# A nanobody against a Pseudoalteromonas carrier domain

A phenylalanine on a helix of the target, flanked by acidic residues and followed along the helix by two leucines, marked the site. The target was a carrier domain-containing protein from Pseudoalteromonas, and the binder was a nanobody. All structures and binding effects described here came from computation, not from measurement.

Target sequence: MNSAELKSFFSDFLEQRGVEVAEGDIEQYNFVEEGALDSFELLSMILQIESQFGVKVTPSELMDESNAQLGALINTILAK

Starting nanobody: EVQLVESGGGLVQAGGSLRLSCVASGISISGHFTAWYRQPPGNERDWVATIQDDRTDYADSVKGRFTVSRDNAKNTLYLQMNSLEPEDTATYYCWDYEYEIWGQGTLVTVSS

Numbering ran sequentially along each chain, without an antibody scheme. The phenylalanine was the target's Phe40, and its neighboring leucines were Leu43 and Leu47. Every substitution was made in the nanobody, and each mutant was built from and compared with the reference, the best design up to that point.

## The loops around the target's Phe40

Next to the reference, the I51W/R55V/Y97E mutant was predicted to bind far worse. The nanobody's Arg55 had formed salt bridges with the target's Asp38 and Glu41 and rested against Phe40, which Ile51 only grazed. Its Tyr97 had lain against the target's Leu43 and Pro59. The mutant could not be placed reliably, but losing a positive charge and adding a negative one probably suited this acidic target poorly.

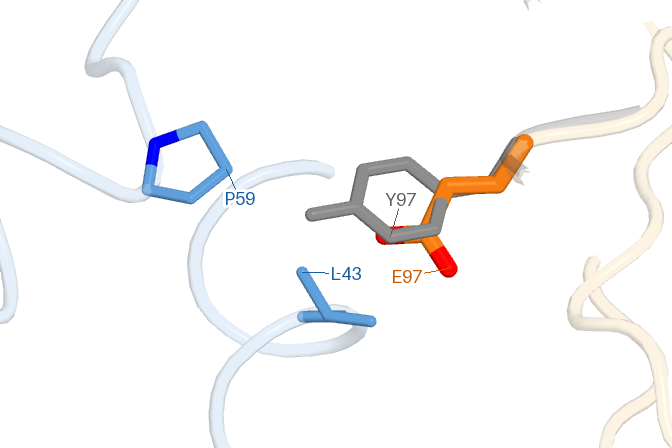
Y97E overlaid on the earlier pose near the target's Leu43 and Pro59, with the old side chain gray, the new one orange and target residues blue. Here and below, any dashes link polar atoms that lie close in one sampled model; a bond that most other predictions lack is treated as absent in the text.

The F33H/R55T mutant behaved in the model as a severely compromised binder, with no dependable pose. The nanobody's Phe33 had covered the target's Phe40, Leu43 and Leu47. Histidine offered that oily patch a more polar ring, while threonine could not reproduce Arg55's salt bridges. Either change could have been responsible.

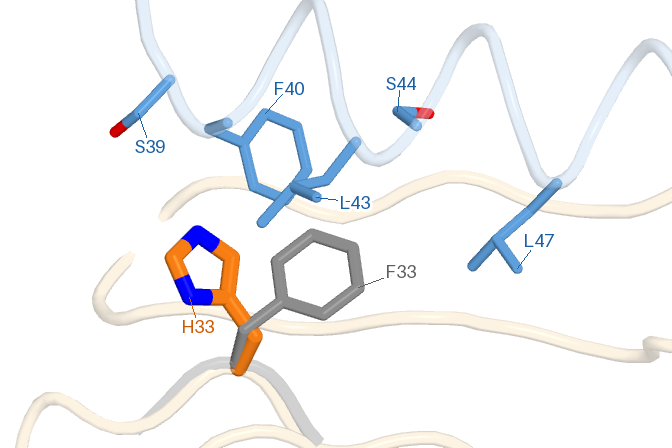
F33H overlaid on the earlier pose, with the target's Phe40, Leu43 and Leu47.

In the T50I/I51W/T56L mutant, the predicted interaction was greatly weakened. The nanobody's Thr50 had contacted the target's Phe40 and Leu47, whereas Ile51 and Thr56 only brushed Phe40. No reliable pose emerged, and the old contacts did not explain the loss, although a bulky tryptophan might have distorted CDR2.

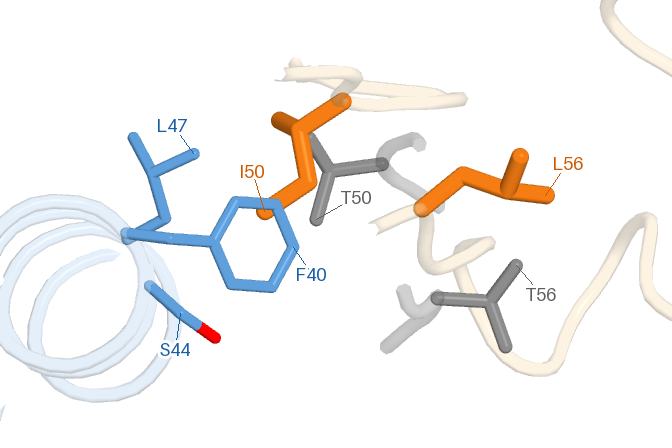
T50I and T56L with the target's Phe40, Ser44 and Leu47.

Compared with the reference, the T34L/Q52M mutant was expected to bind worse. The nanobody's Gln52 had leaned on the target's Phe40, and Thr34 had made no steady contact. Methionine can suit an aromatic neighbor, so with the new pose uncertain, the cause remained unclear.

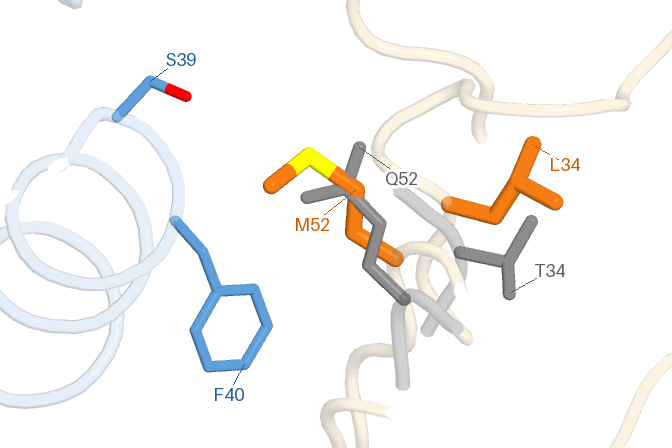
Q52M and T34L with the target's Ser39 and Phe40.

## The polar rim and the leucine patch

The R55Y/Y58T/Y97H mutant was modelled as a much poorer binder and lacked a trustworthy pose. Tyrosine could not replace Arg55's charge beside the target's Asp38 and Glu41, and histidine offered Leu43 and Pro59 less nonpolar surface than the nanobody's Tyr97 had. Its Tyr58 had made a backbone hydrogen bond to the target's Gln48, which need not have depended on the ring.

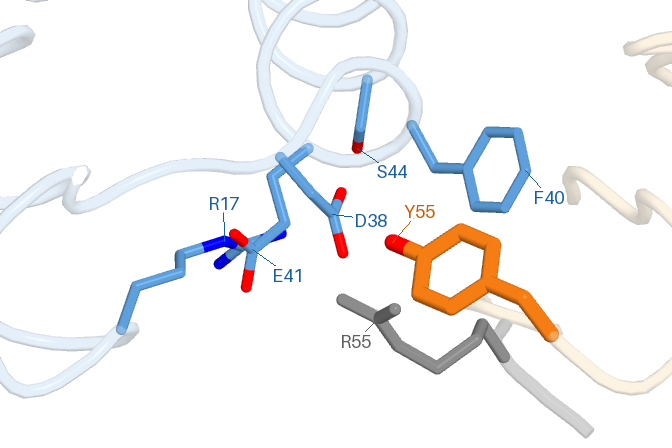
R55Y with the target's Arg17, Asp38, Phe40 and Glu41.

In the D57Q/Y97N mutant, the computed interaction was weakened, and the pose was unresolved. The nanobody's Asp57 had hydrogen-bonded to the target's Ser44 and Gln48. The longer, neutral glutamine may have fitted those partners less well, and asparagine lacked the ring that Tyr97 had presented to the target's Leu43.

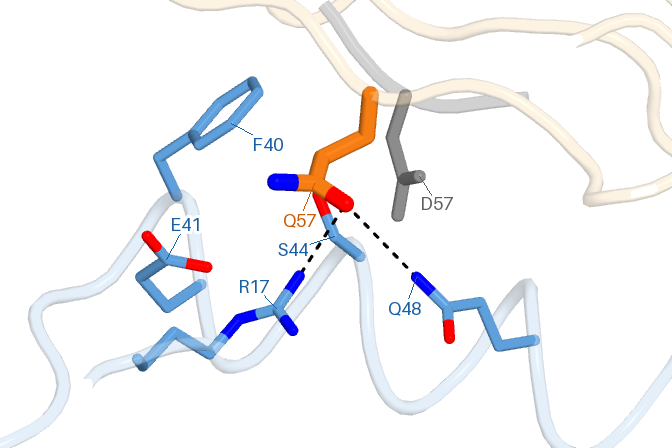
D57Q with the target's Arg17, Ser44 and Gln48.

Against the reference, the F33W/T56F/Y58Q mutant was predicted to bind worse. It enlarged the nanobody's Phe33, already close against the target's Phe40, Leu43 and Leu47, and put a ring at the peripheral Thr56. It also replaced Tyr58, the backbone partner of the target's Gln48. Crowding was plausible, but no firm pose showed it.

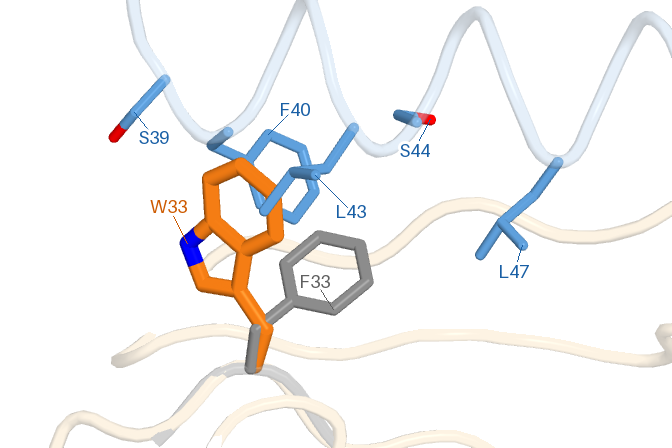
F33W overlaid on the earlier pose, with the target's Phe40, Leu43 and Leu47.

The F33I/T50N mutant behaved in the prediction as an improved binder and became the reference. The nanobody's Ile33 kept contact with the target's Phe40 and Leu43, gave up Leu47 and reached Ser39. Its Asn50 stayed against the target's Phe40, also left Leu47, and added a hydrogen bond to Ser44.

Elsewhere, the nanobody's Arg45 gained a backbone hydrogen bond to the target's Lys56. Less favorably, its Asp46 approached the like-charged target Glu50, and its Arg55 lost the salt bridge to the target's Glu41. The pair seemed to have let the nanobody settle differently, though neither substitution could be credited alone.

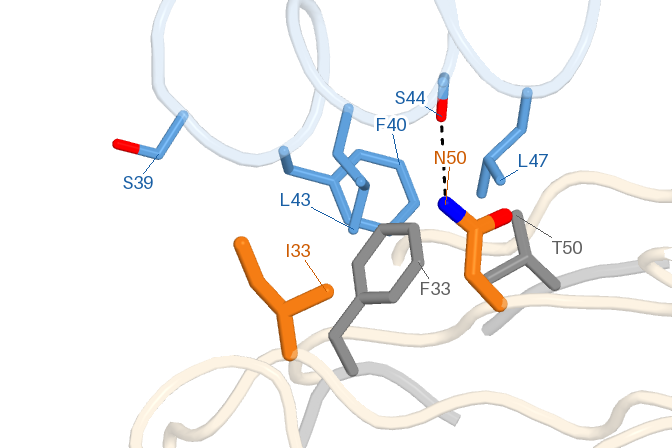
F33I and T50N with the target's Ser39, Phe40, Leu43, Ser44 and Leu47.

## CDR1 and CDR2 along the helix

In the N50D/R55D/Y58F mutant, the modelled interaction was sharply weakened, leaving no credible pose. The nanobody's Asn50 had met the target's Phe40 and Ser44, its Arg55 had paired with the target's Asp38, and its Tyr58 now only skimmed the target's Gln48. Aspartates at 50 and 55 probably meant burying one charge and turning a salt bridge into repulsion.

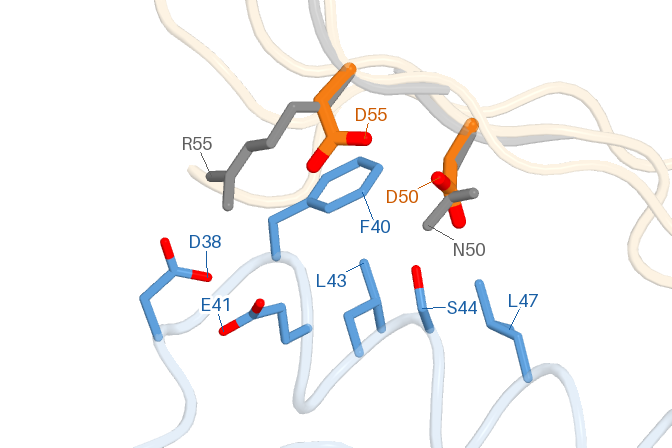
N50D and R55D overlaid on the earlier pose, with the target's Asp38, Phe40, Glu41 and Ser44.

Next to the reference, the I33T/N50D/A59D mutant was expected to bind far worse. Threonine reduced the nonpolar surface that the nanobody's Ile33 had offered the target's Phe40 and Leu43. Aspartates replaced Asn50, beside the target's Phe40, and Ala59, which had grazed the target's Ser51. The pose was uncertain, but added polarity at a hydrophobic patch was a likely cost.

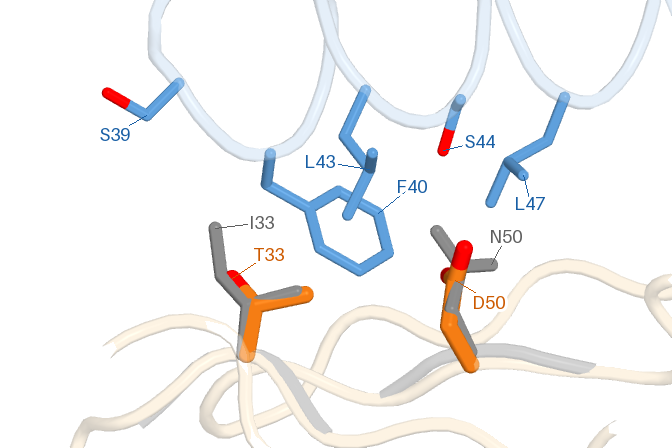
N50D and I33T overlaid on the earlier pose, with the target's Phe40, Leu43 and Ser44.

The R55H/T56F/A59G mutant was computed to be a badly compromised binder and could not be positioned reliably. The nanobody's Thr56 and Ala59 had made only marginal contacts. Histidine, shorter than arginine and mostly neutral, was probably a poor partner for the target's Asp38.

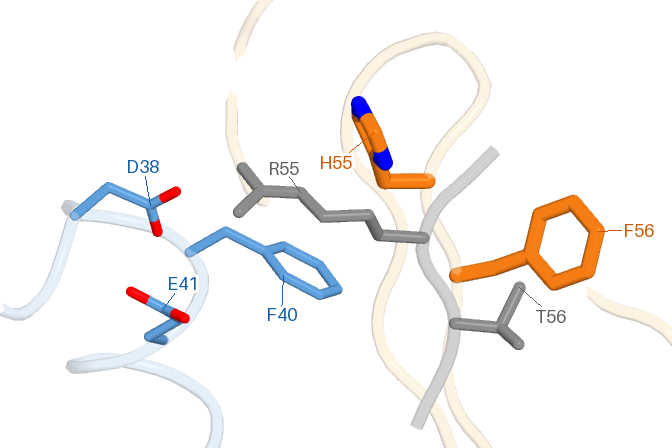
R55H and T56F with the target's Asp38, Phe40 and Glu41.

In the I33L/I51Q mutant, the predicted interaction was much weaker, with no settled pose. The nanobody's Ile33 had touched the target's Ser39, Phe40 and Leu43, while Ile51 had hardly reached Phe40. Leucine kept the hydrophobic character, so the contacts gave no clear explanation. Position 51 may have mattered for supporting CDR2.

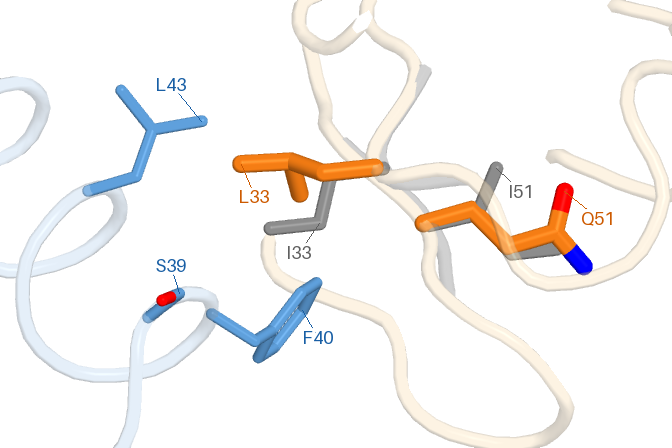
I33L and I51Q overlaid on the earlier pose, with the target's Ser39, Phe40 and Leu43.

Relative to the reference, the R55L/D57T mutant was predicted to bind far worse, and its placement was doubtful. Leucine might still have met the target's Phe40, but could not pair with Asp38 as the nanobody's Arg55 had. Threonine also removed the carboxylate through which Asp57 had engaged the target's Ser44 and Gln48.

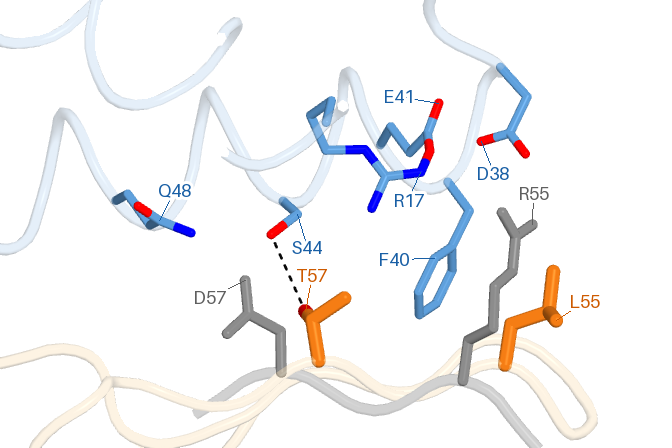
D57T and R55L with the target's Asp38, Phe40, Ser44 and Gln48.

The I33T/D57F mutant behaved in the model as a far weaker binder, without a reliable pose. Its substitutions put a hydroxyl where the nanobody's Ile33 had met the target's Phe40 and Leu43, and a nonpolar ring where Asp57 had hydrogen-bonded to the target's Ser44 and Gln48. Both looked chemically mismatched.

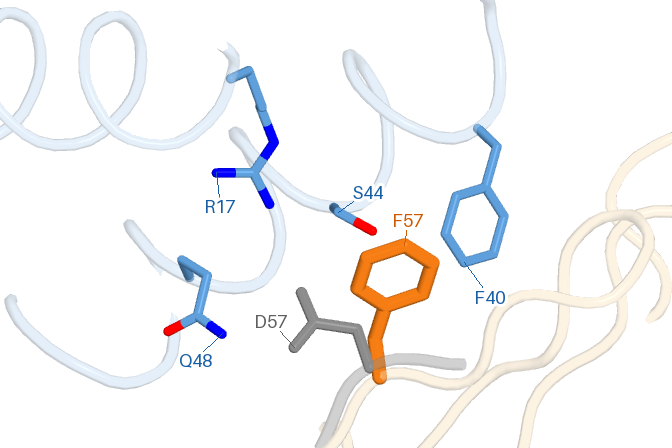
D57F overlaid on the earlier pose, with the target's Phe40, Ser44 and Gln48.

In the I51G/R55I mutant, the computed interaction was greatly weakened, and the pose was again undetermined. Isoleucine could not keep the salt bridge from the nanobody's Arg55 to the target's Asp38. Glycine at 51 removed little direct contact but may have loosened the loop.

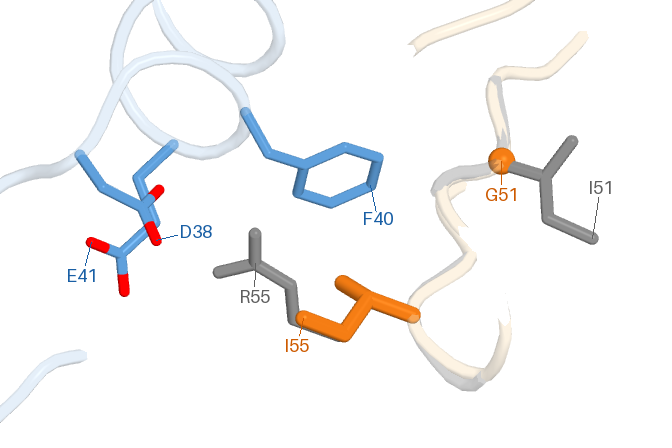
R55I and I51G with the target's Asp38, Phe40 and Glu41.

## The helix face around the target's Ser44

Next to the reference, the N50T/D57A/Y97H mutant was expected to bind worse. The nanobody's Thr50 kept contact with the target's Phe40 but lacked Asn50's hydrogen bond to Ser44, and Ala57 lost the bonds to the target's Ser44 and Gln48. His97 only brushed the target's Ser39, whereas Tyr97 had rested on Leu43. The backbone bond from the nanobody's Arg45 to the target's Lys56 also disappeared.

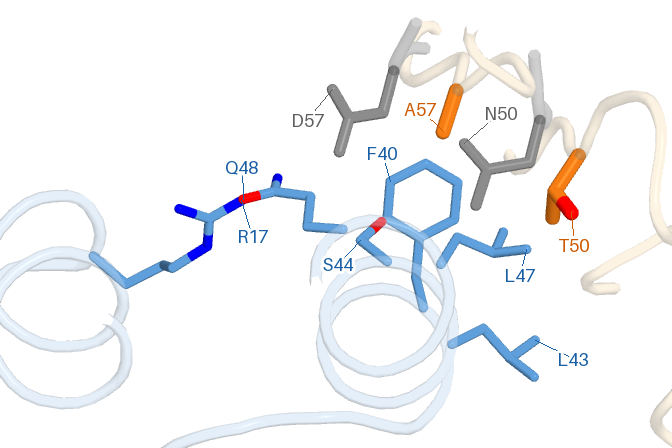
N50T and D57A with the target's Phe40, Ser44 and Gln48.

The I33F/N50T/D57A mutant was modelled as a compromised binder. It amounted to the starting nanobody with D57A. Its Phe33 regained the target's Leu47 and left Ser39, but neither Thr50 nor Ala57 hydrogen-bonded to the target. The Arg45 bond to the target's Lys56 was lost, as was Asp46's unfavorable approach to the target's Glu50. The missing hydrogen bonds may have outweighed that relief.

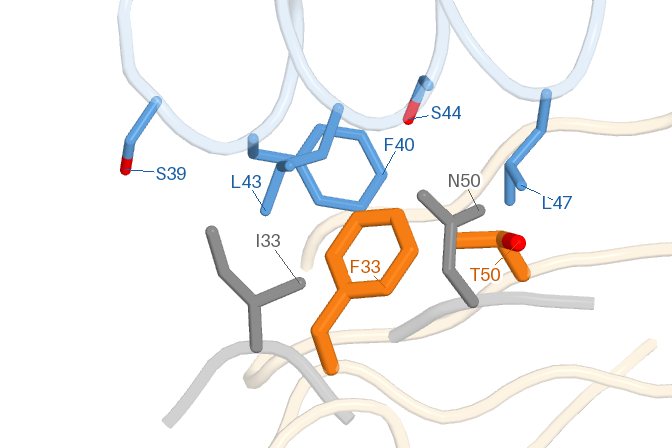
I33F and N50T with the target's Ser39, Phe40, Leu43, Ser44 and Leu47.

In the R55W/D57Y/A59T mutant, the predicted interaction was severely weakened, with no convincing pose. Large rings replaced the nanobody's Arg55 and Asp57, probably disrupting their pairing with the target's Asp38, Ser44 and Gln48. Ala59 had been only a glancing neighbor of the target's Ser51.

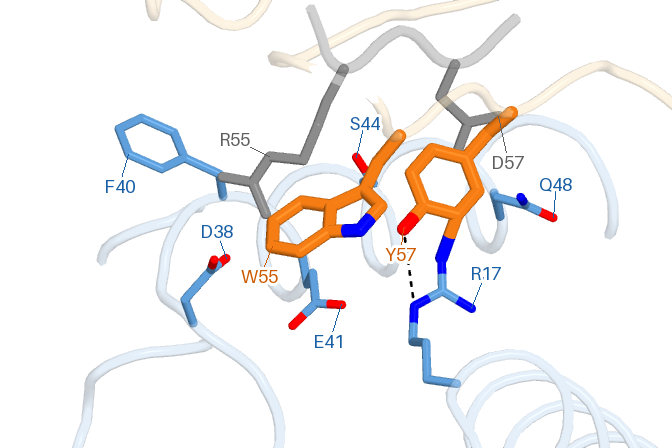
D57Y and R55W with the target's Asp38, Phe40, Ser44 and Gln48.

Compared with the reference, the I33V/N50L/W95Y mutant was predicted to bind far better, and it became the new reference. The nanobody's Leu50 gave up Asn50's hydrogen bond but nestled against the target's Phe40, Leu43, Ser44 and Leu47. Its Val33 kept the target's Phe40 and Leu43 while releasing Ser39. Tyr95 made no steady contact where Trp95 had touched the target's Leu43, and Asp57 drew closer against the target's Gln48. Smaller residues at 33 and 95 may have made room for leucine to fill the patch, but the substitutions were not tested separately.

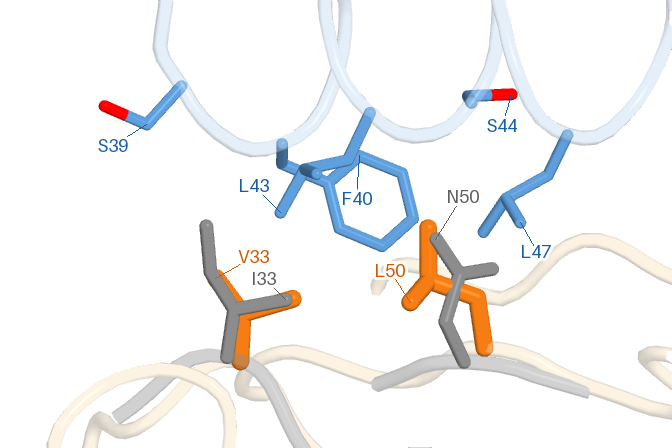
N50L and I33V with the target's Phe40, Leu43, Ser44 and Leu47.

## The whole interface

That mutant was the best design overall, differing from the start by F33V, T50L and W95Y. It was predicted to bind far better than the starting nanobody, with moderate confidence in the modelled interface.

Final nanobody: EVQLVESGGGLVQAGGSLRLSCVASGISISGHVTAWYRQPPGNERDWVALIQDDRTDYADSVKGRFTVSRDNAKNTLYLQMNSLEPEDTATYYCYDYEYEIWGQGTLVTVSS

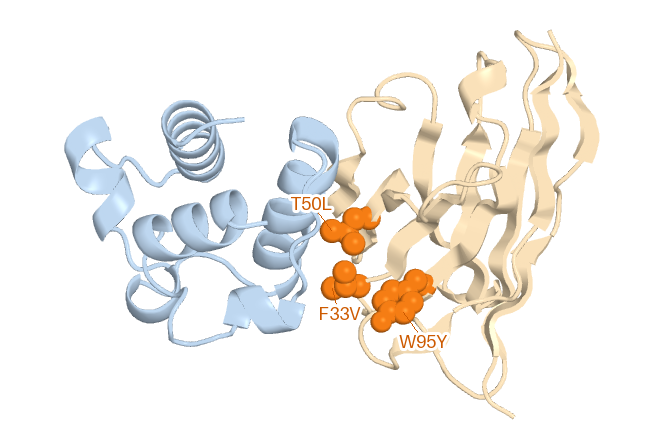
The final complex, with the target pale blue, the nanobody pale orange and side chains that differ from the start as orange spheres.

The predictions favored covering the target's Phe40, Leu43 and Leu47 with well-fitted nonpolar side chains, best achieved by nanobody Val33 and Leu50 in the company of Tyr95. Hydrophobicity alone was no guarantee, since mutants carrying Leu33 or Ile50 alongside other changes fared poorly. The nanobody's Gln52 and Tyr97 added cover over the target's Phe40 and Leu43, respectively, and its framework Trp47 lay against the target's Leu47, Gln48 and Ser51.

At the rim, the predictions favored a long, positive Arg55 facing the target's Asp38 and a short, hydrogen-bonding Asp57 facing the target's Ser44 and Gln48. Nanobody residues 44 to 46 engaged the target's Lys56, including a salt bridge from Asp46. The models argued against replacing the nanobody's Arg55, Asp57, Ile51 or Tyr97, and against histidine or threonine at 33 or aspartate at 50, although every such change was tried only in combination with others.